# Reading a Nanobody Interface on mS25, One Mutation at a Time

A methionine sits near the middle of this site, on a strand it shares with isoleucine, leucine and phenylalanine. It is flexible, greasy and unable to form a salt bridge, so it asks a binder for close-fitting nonpolar side chains. The target is the small ribosomal subunit protein mS25, from Bilateria, a component of the mitochondrial ribosome. The binder is a nanobody, a single antibody domain that reaches its target mostly through three loops, CDR1 to CDR3.

Structures and outcomes here are computed, not measured: every verdict on binding is a model's estimate, and whether any design binds in reality is unknown.

Target sequence: MPMKGRFPVRRTLQYLGQGGVVFKDAVKVMTVNYNTHGERGEGARKFVFFNVPQIQYRNPWVQIMLFKNMTPSPFLRFYLGA

Starting binder sequence: QVQLVESGGGLVQAGGSLRLSCAVSGRTSSIAAMGWFRQAPGKEREFVATILVSFGIPLYADSVKGRFTISRDTAKNMVFLQMNSLKIEDTALYYCAVIKKLGLYSGLGADDYDYWGQGTQVTVSS

Here is the predicted structure of the unmutated complex.
């Protein structure tokens, strides 16, 4: 299980640099829909908590936006620019 | 520091269209996002749409995608919501709201917006 909010998540350069996801420069915005509760949504919660910081580190040009508790199922969406 | 005034609400039949306007004044030079929320009686404020200013990218709630269009007039500091194919469930008080500064992985919930208008009523009848 990933660390809960009772443990500070370390955002060291070593941890952040372990992310392997690099988007093409055309990707400008990524949105993440997820739920803060419910059994079926645990994977998305872990993704937001552990992976999103690594993705942001590797892709500094991308704005990541979080939609909490807005849809029954989690999903990602990518925007390539105006 | 920022004042928001909505207009354009009213009564409209289902299937009809309406255009909301929001005049934004005050210290507007550092606004990062401009958007719309709505609140039906007995419900919490619901995200409708926002435009990310530096990117020019609109984001929509899935319930309005394809029917509503957010746009802005930067010269006049205005944001608009064109609402087409209106449904009875679109009935709500519509609020204009802004975020001054986006952080890393920012939220788009009501508590993430810094300044709010007083709302304009949209009523969709059958």
């Amino acid at each position: 299980m990933p660390m809960k909010g009772r443990f500070p998540v370390r955002r060291t350069l070593q941890y952040l640099g372990q992310g392997g996801v690099v988007f093409k420069d055309a990707v400008k915005v990524m949105t993440v829909n997820y739920n803060t509760h419910g059994e079926r949504g645990e994977g998305a919660r872990k993704f937001v908590f552990f992976n999103v910081p690594q993705i942001q580190y590797r892709n500094p040009w991308v704005q990541i936006m979080l939609f909490k508790n807005m849809t029954p199922s989690p999903f990602l969406r990518f925007y390539l620019g105006a | 520091q920022v004042q928001l005034v909505e207009s354009g609400g009213g009564l409209v039949q289902a299937g009809g269209s309406l255009r909301l306007s929001c005049a934004v004044s005050g210290r507007t030079s550092s606004i990062a996002a401009m958007g719309w929320f709505r609140q039906a009686p007995g419900k919490e404020r619901e995200f409708v749409a926002t435009i990310l200013v530096s990117f020019g990218i609109p984001l929509y709630a899935d319930s309005v995608k394809g029917r509503f269009t957010i746009s802005r007039d930067t010269a006049k500091n205005m944001v608009f919501l064109q609402m087409n194919s209106l449904k009875i469930e679109d009935t709500a008080l519509y609020y204009c709201a802004v975020i001054k500064k986006l952080g890393l992985y920012s939220g788009l919930g009501a508590d993430d917006y810094d300044y709010w208008g007083q709302g304009t009523q949209v009523t969709v009848s059958s």

Residues are numbered sequentially along each chain, not by an antibody scheme. The methionine is the target's Met65. In the starting model, the binder's CDR2 brings Leu52, Phe55, Ile57 and Leu59 to the target's strands, while its CDR3 lays Leu102 to Leu108 along the stretch from Gln63 to Phe67. Tyr105 reaches the helical residues Val52, Pro53 and Gln56. At the edge, the binder's Asp62 forms a salt bridge with the target's Arg77.

Each mutant is compared with the parent sequence, the best design so far.

## Leu104Trp/Leu108Val

Before I put Leu104Trp/Leu108Val on the order sheet, tell me: does it hurt binding to the target?

Yes, predicted binding suffers badly, and the parent sequence stays as it was. Both mutations are in CDR3. In the parent, Leu104 packs against the target's Gln56, while Leu108 packs on Met65 and Phe67 and shares a backbone-to-backbone hydrogen bond with Leu66. The mutant has no reliable modelled placement, so its new contacts can't be read. Valine is smaller than leucine and may fill the space by Met65 and Phe67 less well, but the pair can't be separated.

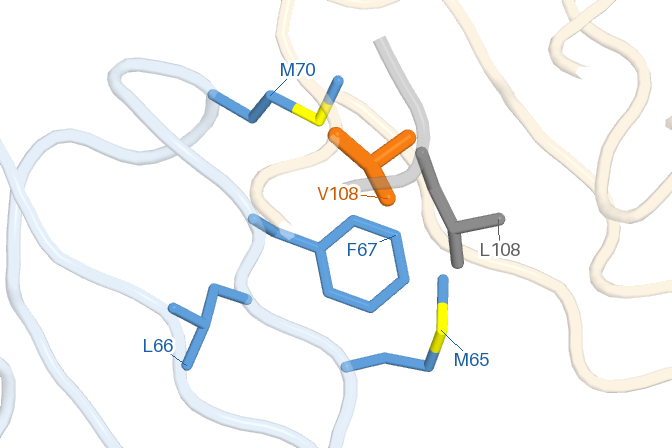
Leu108Val in close-up, with the old side chain gray, the new one orange and the target's Met65, Leu66, Phe67 and Met70 blue. The close-ups each come from a single predicted structure, whose polar contacts are dashed; the description keeps to bonds found in a majority of the models.

## Ser106Lys/Leu108Ile

Pick the right word for the Ser106Lys/Leu108Ile variant's predicted binding: stronger or weaker?

Weaker, and by a wide margin in the model; neither mutation is kept. Ser106, in CDR3, packs on Met65 and forms backbone hydrogen bonds with the backbones of Ile64 and Leu66. Leu108 covers Met65 and Phe67. The model can't settle on a pose for the mutant. One plausible reason is that Lys106 puts a long, charged side chain where a small serine sat among nonpolar target residues. What Ile108 contributes is not isolated.

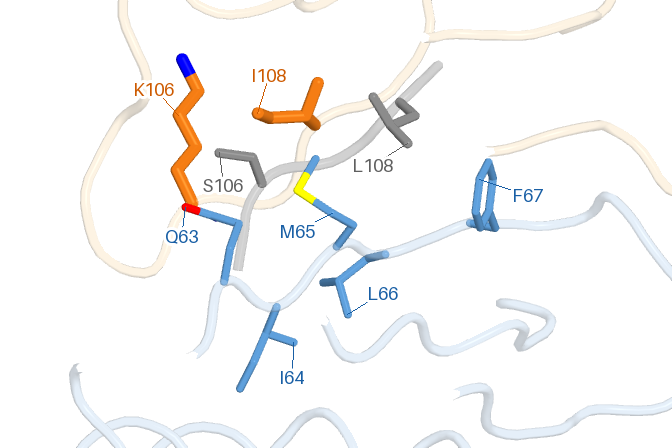
Leu108Ile and Ser106Lys, laid onto the earlier design's pose, near the target's Gln63, Ile64, Met65, Leu66 and Phe67.

## Leu52Asp/Phe55Trp

Could you be kind and say whether after Leu52Asp/Phe55Trp the binder is predicted to attach to the target better than before?

No, it is expected to attach far less well, and the parent sequence stands. Both residues are in CDR2. Leu52 packs on the target's Val29 and Met65; Phe55 packs on Lys28, Val29 and Gln63. No trustworthy pose emerges for the mutant. Asp52 would place a negative charge against two nonpolar residues, which probably costs something, though the larger Trp55 may share the blame.

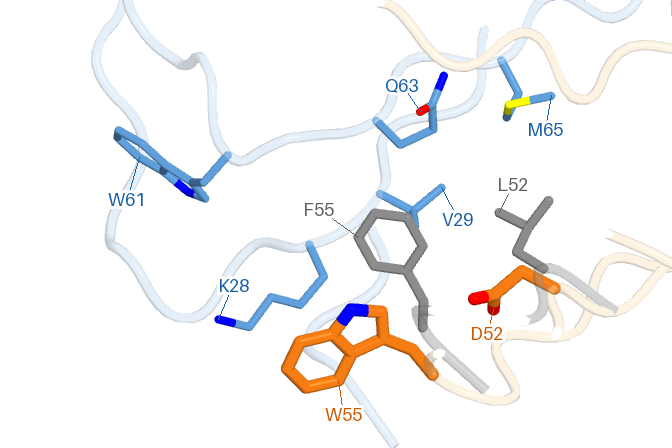
Phe55Trp and Leu52Asp, laid onto the earlier design's pose, near the target's Lys28, Val29, Trp61, Gln63 and Met65.

## Ile99Arg/Leu104Tyr

Up, down, or flat: predicted binding after Ile99Arg/Leu104Tyr?

Up, plainly. Both CDR3 mutations carry forward, and this mutant becomes the parent sequence. Ile99 has no steady contact with the target, and Arg99 only grazes Met65. Tyr104 packs on Gln56, just as Leu104 did. Elsewhere, Leu59 gains Met65 but loses Phe67, Asp62 gains Thr71, Leu52 loses Met65 and Tyr105 loses Leu66. That mixed exchange doesn't clearly explain the gain. Tyrosine's polar, aromatic side chain may suit Gln56, but the credit can't be divided between the two mutations.

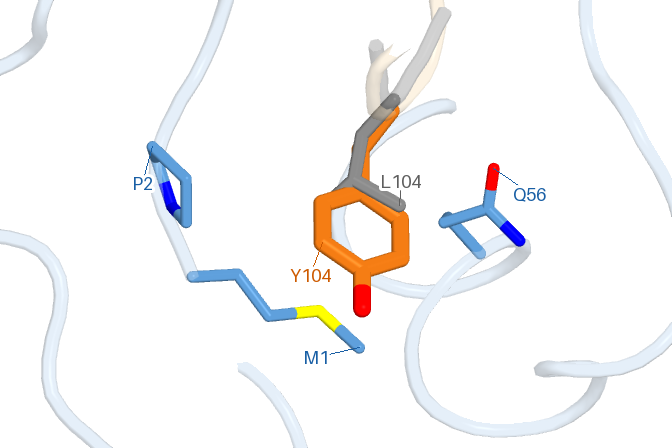
Leu104Tyr in close-up, near the target's Met1, Pro2 and Gln56.

## Tyr105Asp/Leu108Phe

How would predicted binding to the target shift if the binder took on Tyr105Asp/Leu108Phe?

It would probably weaken, and severely; the parent sequence is unchanged. Tyr105, in CDR3, packs on the target's Val52, Pro53, Gln56 and Ile64, and its backbone bonds to that of Ile64. Leu108 packs on Met65 and Phe67. The mutant has no dependable pose. Asp105 removes a broad aromatic ring and puts a charge in a largely nonpolar pocket, a likely problem. Phe108 is also bulkier than leucine, so the loss can't be pinned on one mutation.

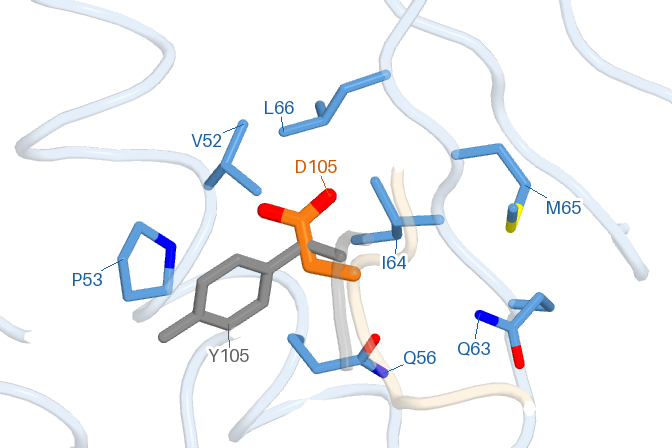
Tyr105Asp, laid onto the earlier design's pose, near the target's Val52, Pro53, Gln56, Gln63, Ile64, Met65 and Leu66.

## Arg99Glu/Leu102Gly

What does Arg99Glu/Leu102Gly do to the binder's predicted affinity for the target?

Lowers it, by a large amount, so neither CDR3 mutation is adopted. Arg99 makes only glancing contact with Met65, whereas Leu102 packs on both Gln63 and Met65. The model gives no pose firm enough to show what replaces these contacts. Gly102 has no side chain to cover Met65, which is probably part of the trouble. Arg99Glu also reverses a charge, and its share remains unknown.

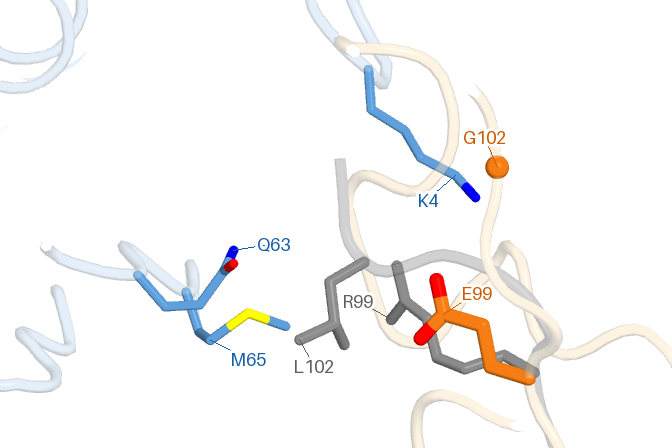
Leu102Gly and Arg99Glu, laid onto the earlier design's pose, near the target's Lys4, Gln63 and Met65.

## Ile57Leu/Gly107Asp

Before I put Ile57Leu/Gly107Asp on the order sheet, tell me: does it hurt predicted binding to the target?

Yes, it is predicted to bind less well, a plain loss rather than a large one, and the parent sequence stays. In CDR2, Ile57 packs on Val29 and Tyr79; Leu57 keeps only Tyr79. In CDR3, Gly107 lightly touches Met65 and Leu66, while Asp107 packs on Lys68 and hydrogen-bonds to Tyr34. The whole pose shifts. Leu52 gains Met65 and Phe67 but gives up Val29, Ser54 bonds to Gln63, Phe47 loses Phe67 and Phe55 loses Gln63. New polar contacts apparently don't repay the nonpolar ones lost.

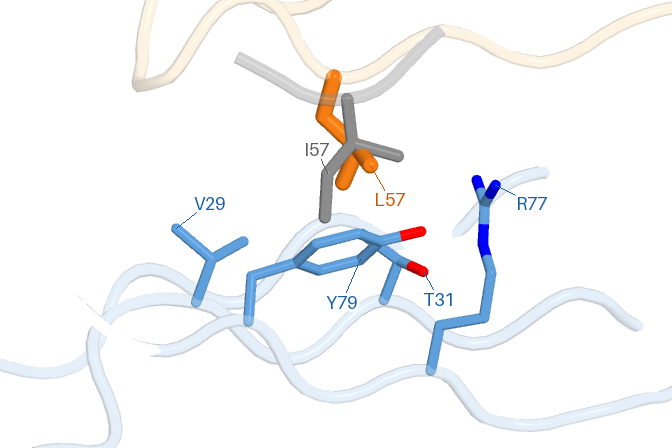
Ile57Leu, with the old binder laid onto the new pose, near the target's Val29, Thr31, Arg77 and Tyr79.

## Gly103Thr/Tyr104Glu

Pick the right word for the Gly103Thr/Tyr104Glu variant's predicted binding: stronger or weaker?

Weaker, by a large predicted margin, and nothing is carried over. In the parent's CDR3, the backbone of Gly103 hydrogen-bonds to Gln63, and Tyr104 packs on Gln56. Thr103 and Glu104 have no steady target contact at all. The pose shifts, and Tyr105 picks up Leu66 while losing both its packing and its backbone bond at Ile64. Leu52 regains Met65, which evidently isn't enough. Swapping an aromatic ring for a charged side chain may help explain the lost packing on Gln56.

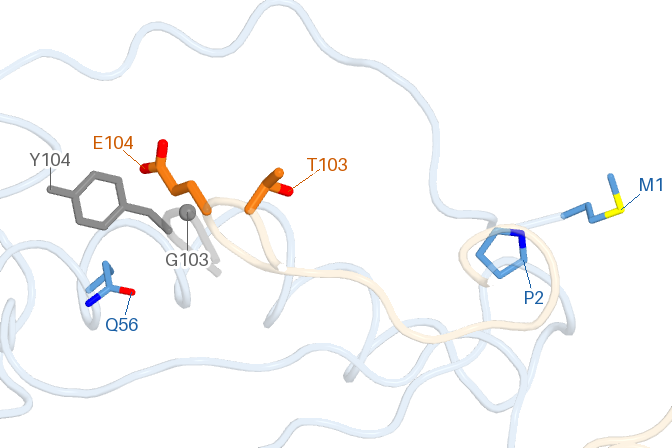
Tyr104Glu and Gly103Thr in close-up, near the target's Met1, Pro2 and Gln56.

## Leu102Val/Tyr104Phe

Could you be kind and say whether after Leu102Val/Tyr104Phe the binder is predicted to attach to the target better than before?

No, it is predicted to attach much less well, and the parent sequence remains. These CDR3 mutations look mild. Leu102 packs on Gln63 and Met65, and valine is a smaller nonpolar residue; Tyr104 packs on Gln56, and phenylalanine keeps the ring but drops the hydroxyl. Yet the mutant has no convincing pose. Reduced cover over Met65 is a reasonable suspicion, but the contacts don't settle which mutation matters more.

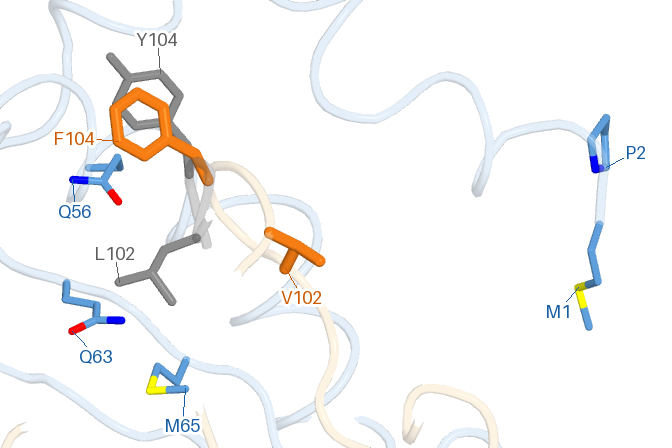
Tyr104Phe and Leu102Val in close-up, near the target's Met1, Pro2, Gln56, Gln63 and Met65.

## Arg99Gln/Ser106Arg

Up, down, or flat: predicted binding after Arg99Gln/Ser106Arg?

Down, and steeply; both CDR3 positions keep their parent residues. Arg99 merely brushes Met65, so little visible contact is at stake there. Ser106 matters more on paper, since its backbone bonds to the backbones of Ile64 and Leu66. The mutant's pose is too uncertain to show whether those bonds survive. As with Ser106Lys, a small residue becomes a long, positively charged one beside a nonpolar strand, which is probably unfavorable.

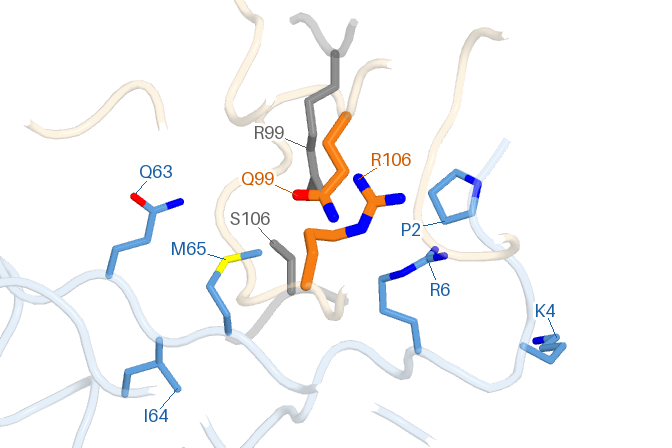
Ser106Arg and Arg99Gln in close-up, near the target's Pro2, Lys4, Arg6, Gln63, Ile64 and Met65.

## Phe55Gly/Tyr104Ser

How would predicted binding to the target shift if the binder took on Phe55Gly/Tyr104Ser?

It would likely weaken a great deal, so the parent sequence is retained. In CDR2, Phe55 packs on Lys28, Val29 and Gln63; Gly55 has no steady contact. In CDR3, Tyr104 packs on Gln56, which Ser104 just grazes. The pose shifts too: Ile57 trades Tyr79 for Lys28, Leu59 loses Met65, Asp62 loses Thr71 and Tyr105 gains Leu66. The likely reason is simple: two aromatic rings give way to very small residues, leaving less surface to pack.

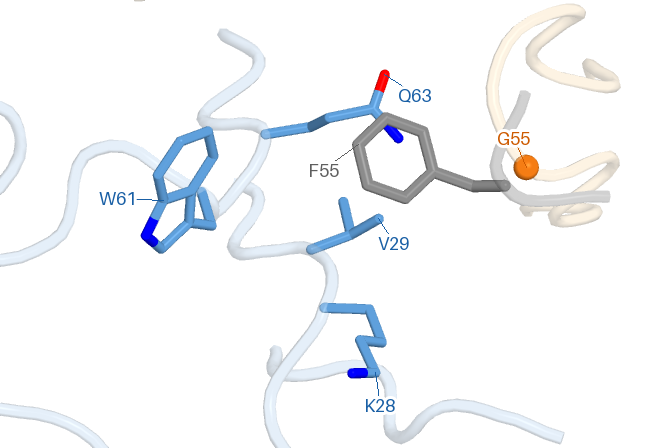
Phe55Gly in close-up, near the target's Lys28, Val29, Trp61 and Gln63.

## Leu52Ile/Gly109Arg

What does Leu52Ile/Gly109Arg do to the binder's predicted affinity for the target?

Lowers it substantially, and neither mutation enters the parent sequence. Leu52, in CDR2, packs on Val29. Gly109, late in CDR3, has no steady target contact. No secure pose is found for the mutant. Isoleucine is as greasy as leucine but differently branched, while Arg109 adds both bulk and charge. The contacts don't show which change is responsible.

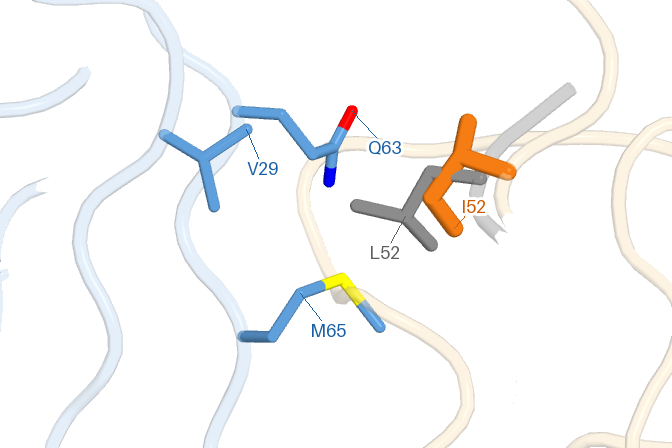
Leu52Ile, laid onto the earlier design's pose, near the target's Val29, Gln63 and Met65.

## Tyr104Leu/Leu108Ile

Before I put Tyr104Leu/Leu108Ile on the order sheet, tell me: does it hurt predicted binding to the target?

Yes, predicted binding drops sharply, and the parent sequence holds. Tyr104Leu restores the starting residue at that CDR3 position, taking away the polar aromatic side chain that packs on Gln56. Leu108Ile changes the residue covering Met65 and Phe67, whose backbone also bonds to that of Leu66. With no reliable pose for the mutant, the contacts can't explain so large a drop or divide it between the mutations.

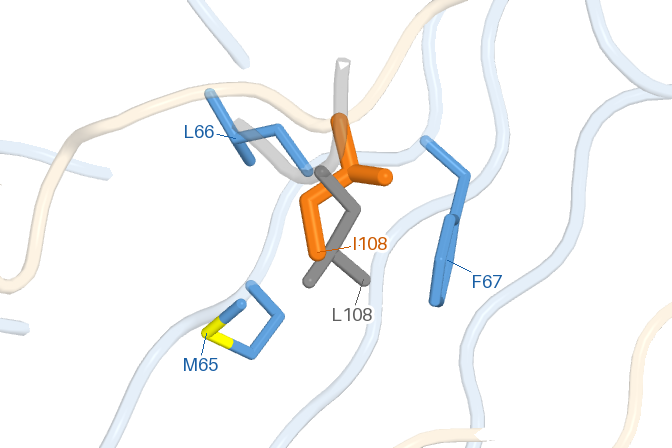
Leu108Ile in close-up, near the target's Met65, Leu66 and Phe67.

## Leu59Ser/Tyr104Arg

Pick the right word for the Leu59Ser/Tyr104Arg variant's predicted binding: stronger or weaker?

Weaker, again by a wide predicted margin, with no change to the parent sequence. Leu59, in CDR2, packs on the target's Thr31, Met65 and Tyr79, while Tyr104 in CDR3 packs on Gln56. The model can't place the mutant with any assurance. Ser59 is smaller and more polar than leucine, a poor exchange beside Met65, and Arg104 replaces a ring with a charged chain. Either could contribute.

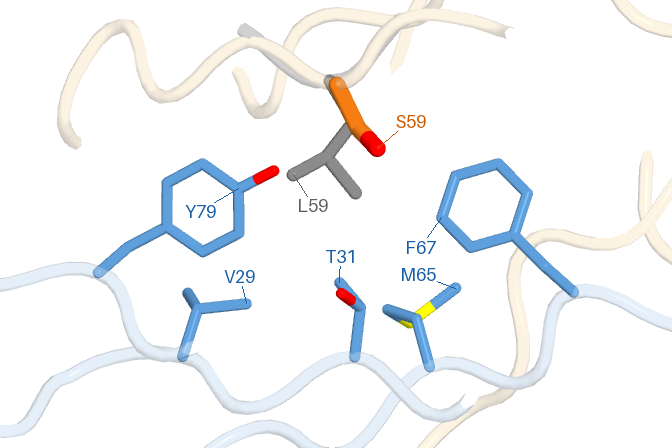
Leu59Ser, laid onto the earlier design's pose, near the target's Val29, Thr31, Met65, Phe67 and Tyr79.

## Leu59Thr/Leu102Val

Could you be kind and say whether after Leu59Thr/Leu102Val the binder is predicted to attach to the target better than before?

No, the model expects it to attach far less well, and both leucines stay. Leu59 in CDR2 and Leu102 in CDR3 both pack on Met65; Leu59 also meets Thr31 and Tyr79, and Leu102 meets Gln63. The mutant's pose is unresolved. Both replacements are smaller than leucine, and threonine is more polar, so Met65 probably loses nonpolar cover from two directions.

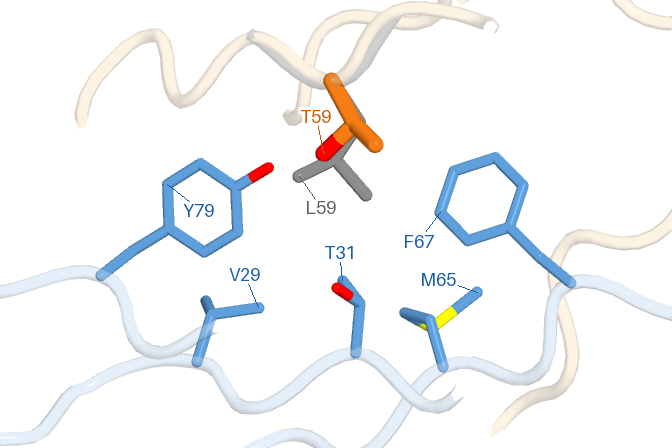
Leu59Thr, laid onto the earlier design's pose, near the target's Val29, Thr31, Met65, Phe67 and Tyr79.

## Ala33Ser/Leu108Ile

Up, down, or flat: predicted binding after Ala33Ser/Leu108Ile?

Up, a plain gain, and both mutations join the parent sequence. Residue 33, in CDR1, has no steady target contact as alanine or as serine. In CDR3, Ile108 keeps its backbone bond with Leu66 and its packing on Phe67, but exchanges Met65 for Met70. Leu59 adds Phe67 and Ser106 adds Met65. The backbone of Tyr105 gains a hydrogen bond to Gln56 while losing the one with Ile64. Fuller nonpolar packing may underlie the gain, though Ala33Ser can't be ruled out as a contributor.

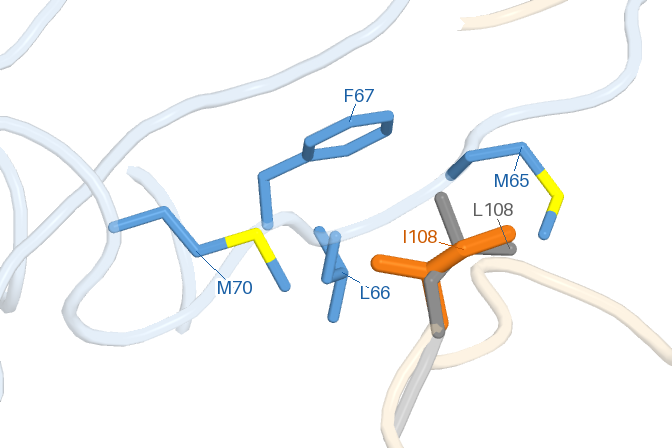
Leu108Ile in close-up, near the target's Met65, Leu66, Phe67 and Met70.

## Leu59Phe/Gly107Ala

How would predicted binding to the target shift if the binder took on Leu59Phe/Gly107Ala?

It would probably weaken greatly, leaving the parent sequence as it is. Leu59 now packs on Thr31, Met65, Phe67 and Tyr79, and Gly107 lightly touches Met65 and Leu66. The mutant gives no dependable pose. Phe59 is still nonpolar, so greasiness alone doesn't seem to be enough; its larger ring may not fit where leucine does. Gly107Ala adds bulk as well, and its part is not separated.

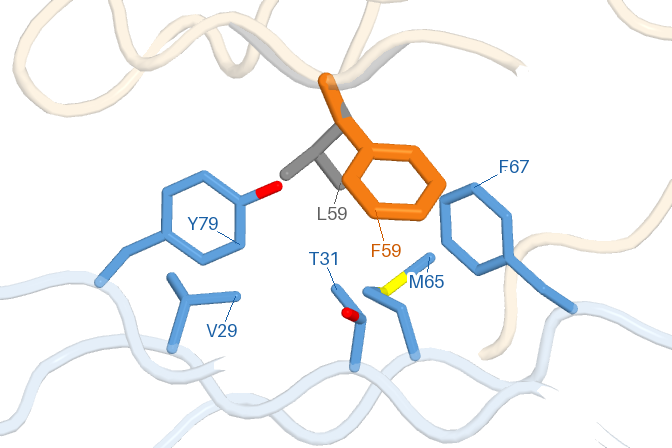
Leu59Phe, laid onto the earlier design's pose, near the target's Val29, Thr31, Met65, Phe67 and Tyr79.

## Leu52Asn/Tyr105Ser

What does Leu52Asn/Tyr105Ser do to the binder's predicted affinity for the target?

Lowers it, heavily, and the parent sequence is kept. Leu52 in CDR2 packs on Val29 and Met65. Tyr105 in CDR3 packs on Val52, Pro53, Gln56 and Ile64, with a backbone hydrogen bond to Gln56. No settled pose is available for the mutant. Asn52 is polar where the target is nonpolar, and Ser105 is far smaller than tyrosine, so packing probably suffers at both places.

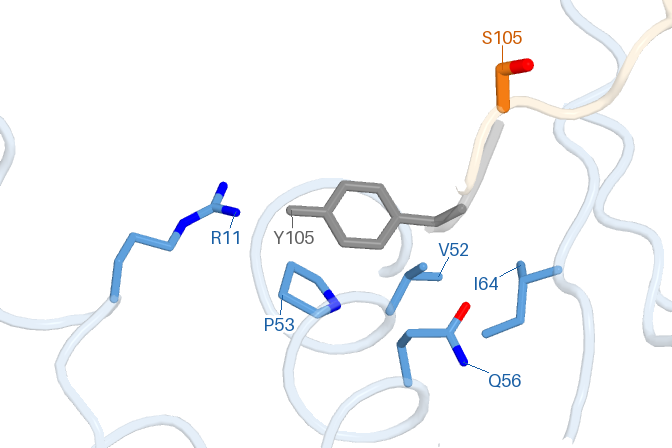
Tyr105Ser, laid onto the earlier design's pose, near the target's Arg11, Val52, Pro53, Gln56 and Ile64.

## The Best Design

The best design is the parent sequence as it now stands: the starting binder plus Ile99Arg, Leu104Tyr, Ala33Ser and Leu108Ile. It is predicted to bind far more strongly than the start, with a confidently modelled interface.

Final binder sequence: QVQLVESGGGLVQAGGSLRLSCAVSGRTSSIASMGWFRQAPGKEREFVATILVSFGIPLYADSVKGRFTISRDTAKNMVFLQMNSLKIEDTALYYCAVRKKLGYYSGIGADDYDYWGQGTQVTVSS

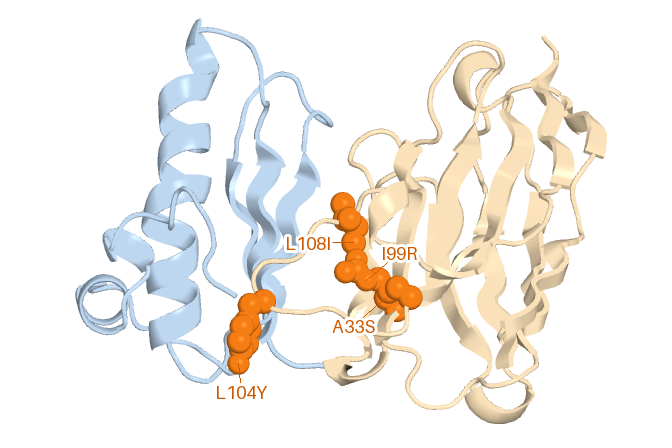
The whole final complex, with the target pale blue, the binder pale orange and the side chains that differ from the start shown as orange spheres.

## What This Target Wants from a Binder

The predictions favor a nonpolar surface over Met65 and its neighbors, built from side chains of particular sizes. In CDR2, that means leucine at 52 and 59, phenylalanine at 55 and isoleucine at 57. Polar, charged, smaller and bulkier substitutes all appear among the poorer mutants, and even Leu52Ile does. In CDR3, Leu102 belongs to the same group: glycine and valine there both accompany large predicted losses.

Tyr105 is best left as a large aromatic residue against Val52, Pro53, Gln56 and Ile64; aspartate and serine both fare poorly. Position 104 favors tyrosine beside Gln56. Position 108 favors isoleucine in the best design, but the same mutation also appears in two much weaker predicted mutants, so its value seems to depend on its partners.

Small residues suit the tight stretch of CDR3. Ser106 and Gly103 contribute through their backbones, and the predictions argue against lysine or arginine at 106. Gly107 is also better left alone. Arg99 is favored over glutamate or glutamine, although its slight contact with Met65 doesn't explain why.

At the edge, Asp62 offers a charge that matches the target's Arg77, while Lys65 sits near that arginine with a like charge. Neither was varied, so their importance is open. Nearly every lesson here also comes from paired mutations, so each is a lead to test one change at a time, not a settled rule.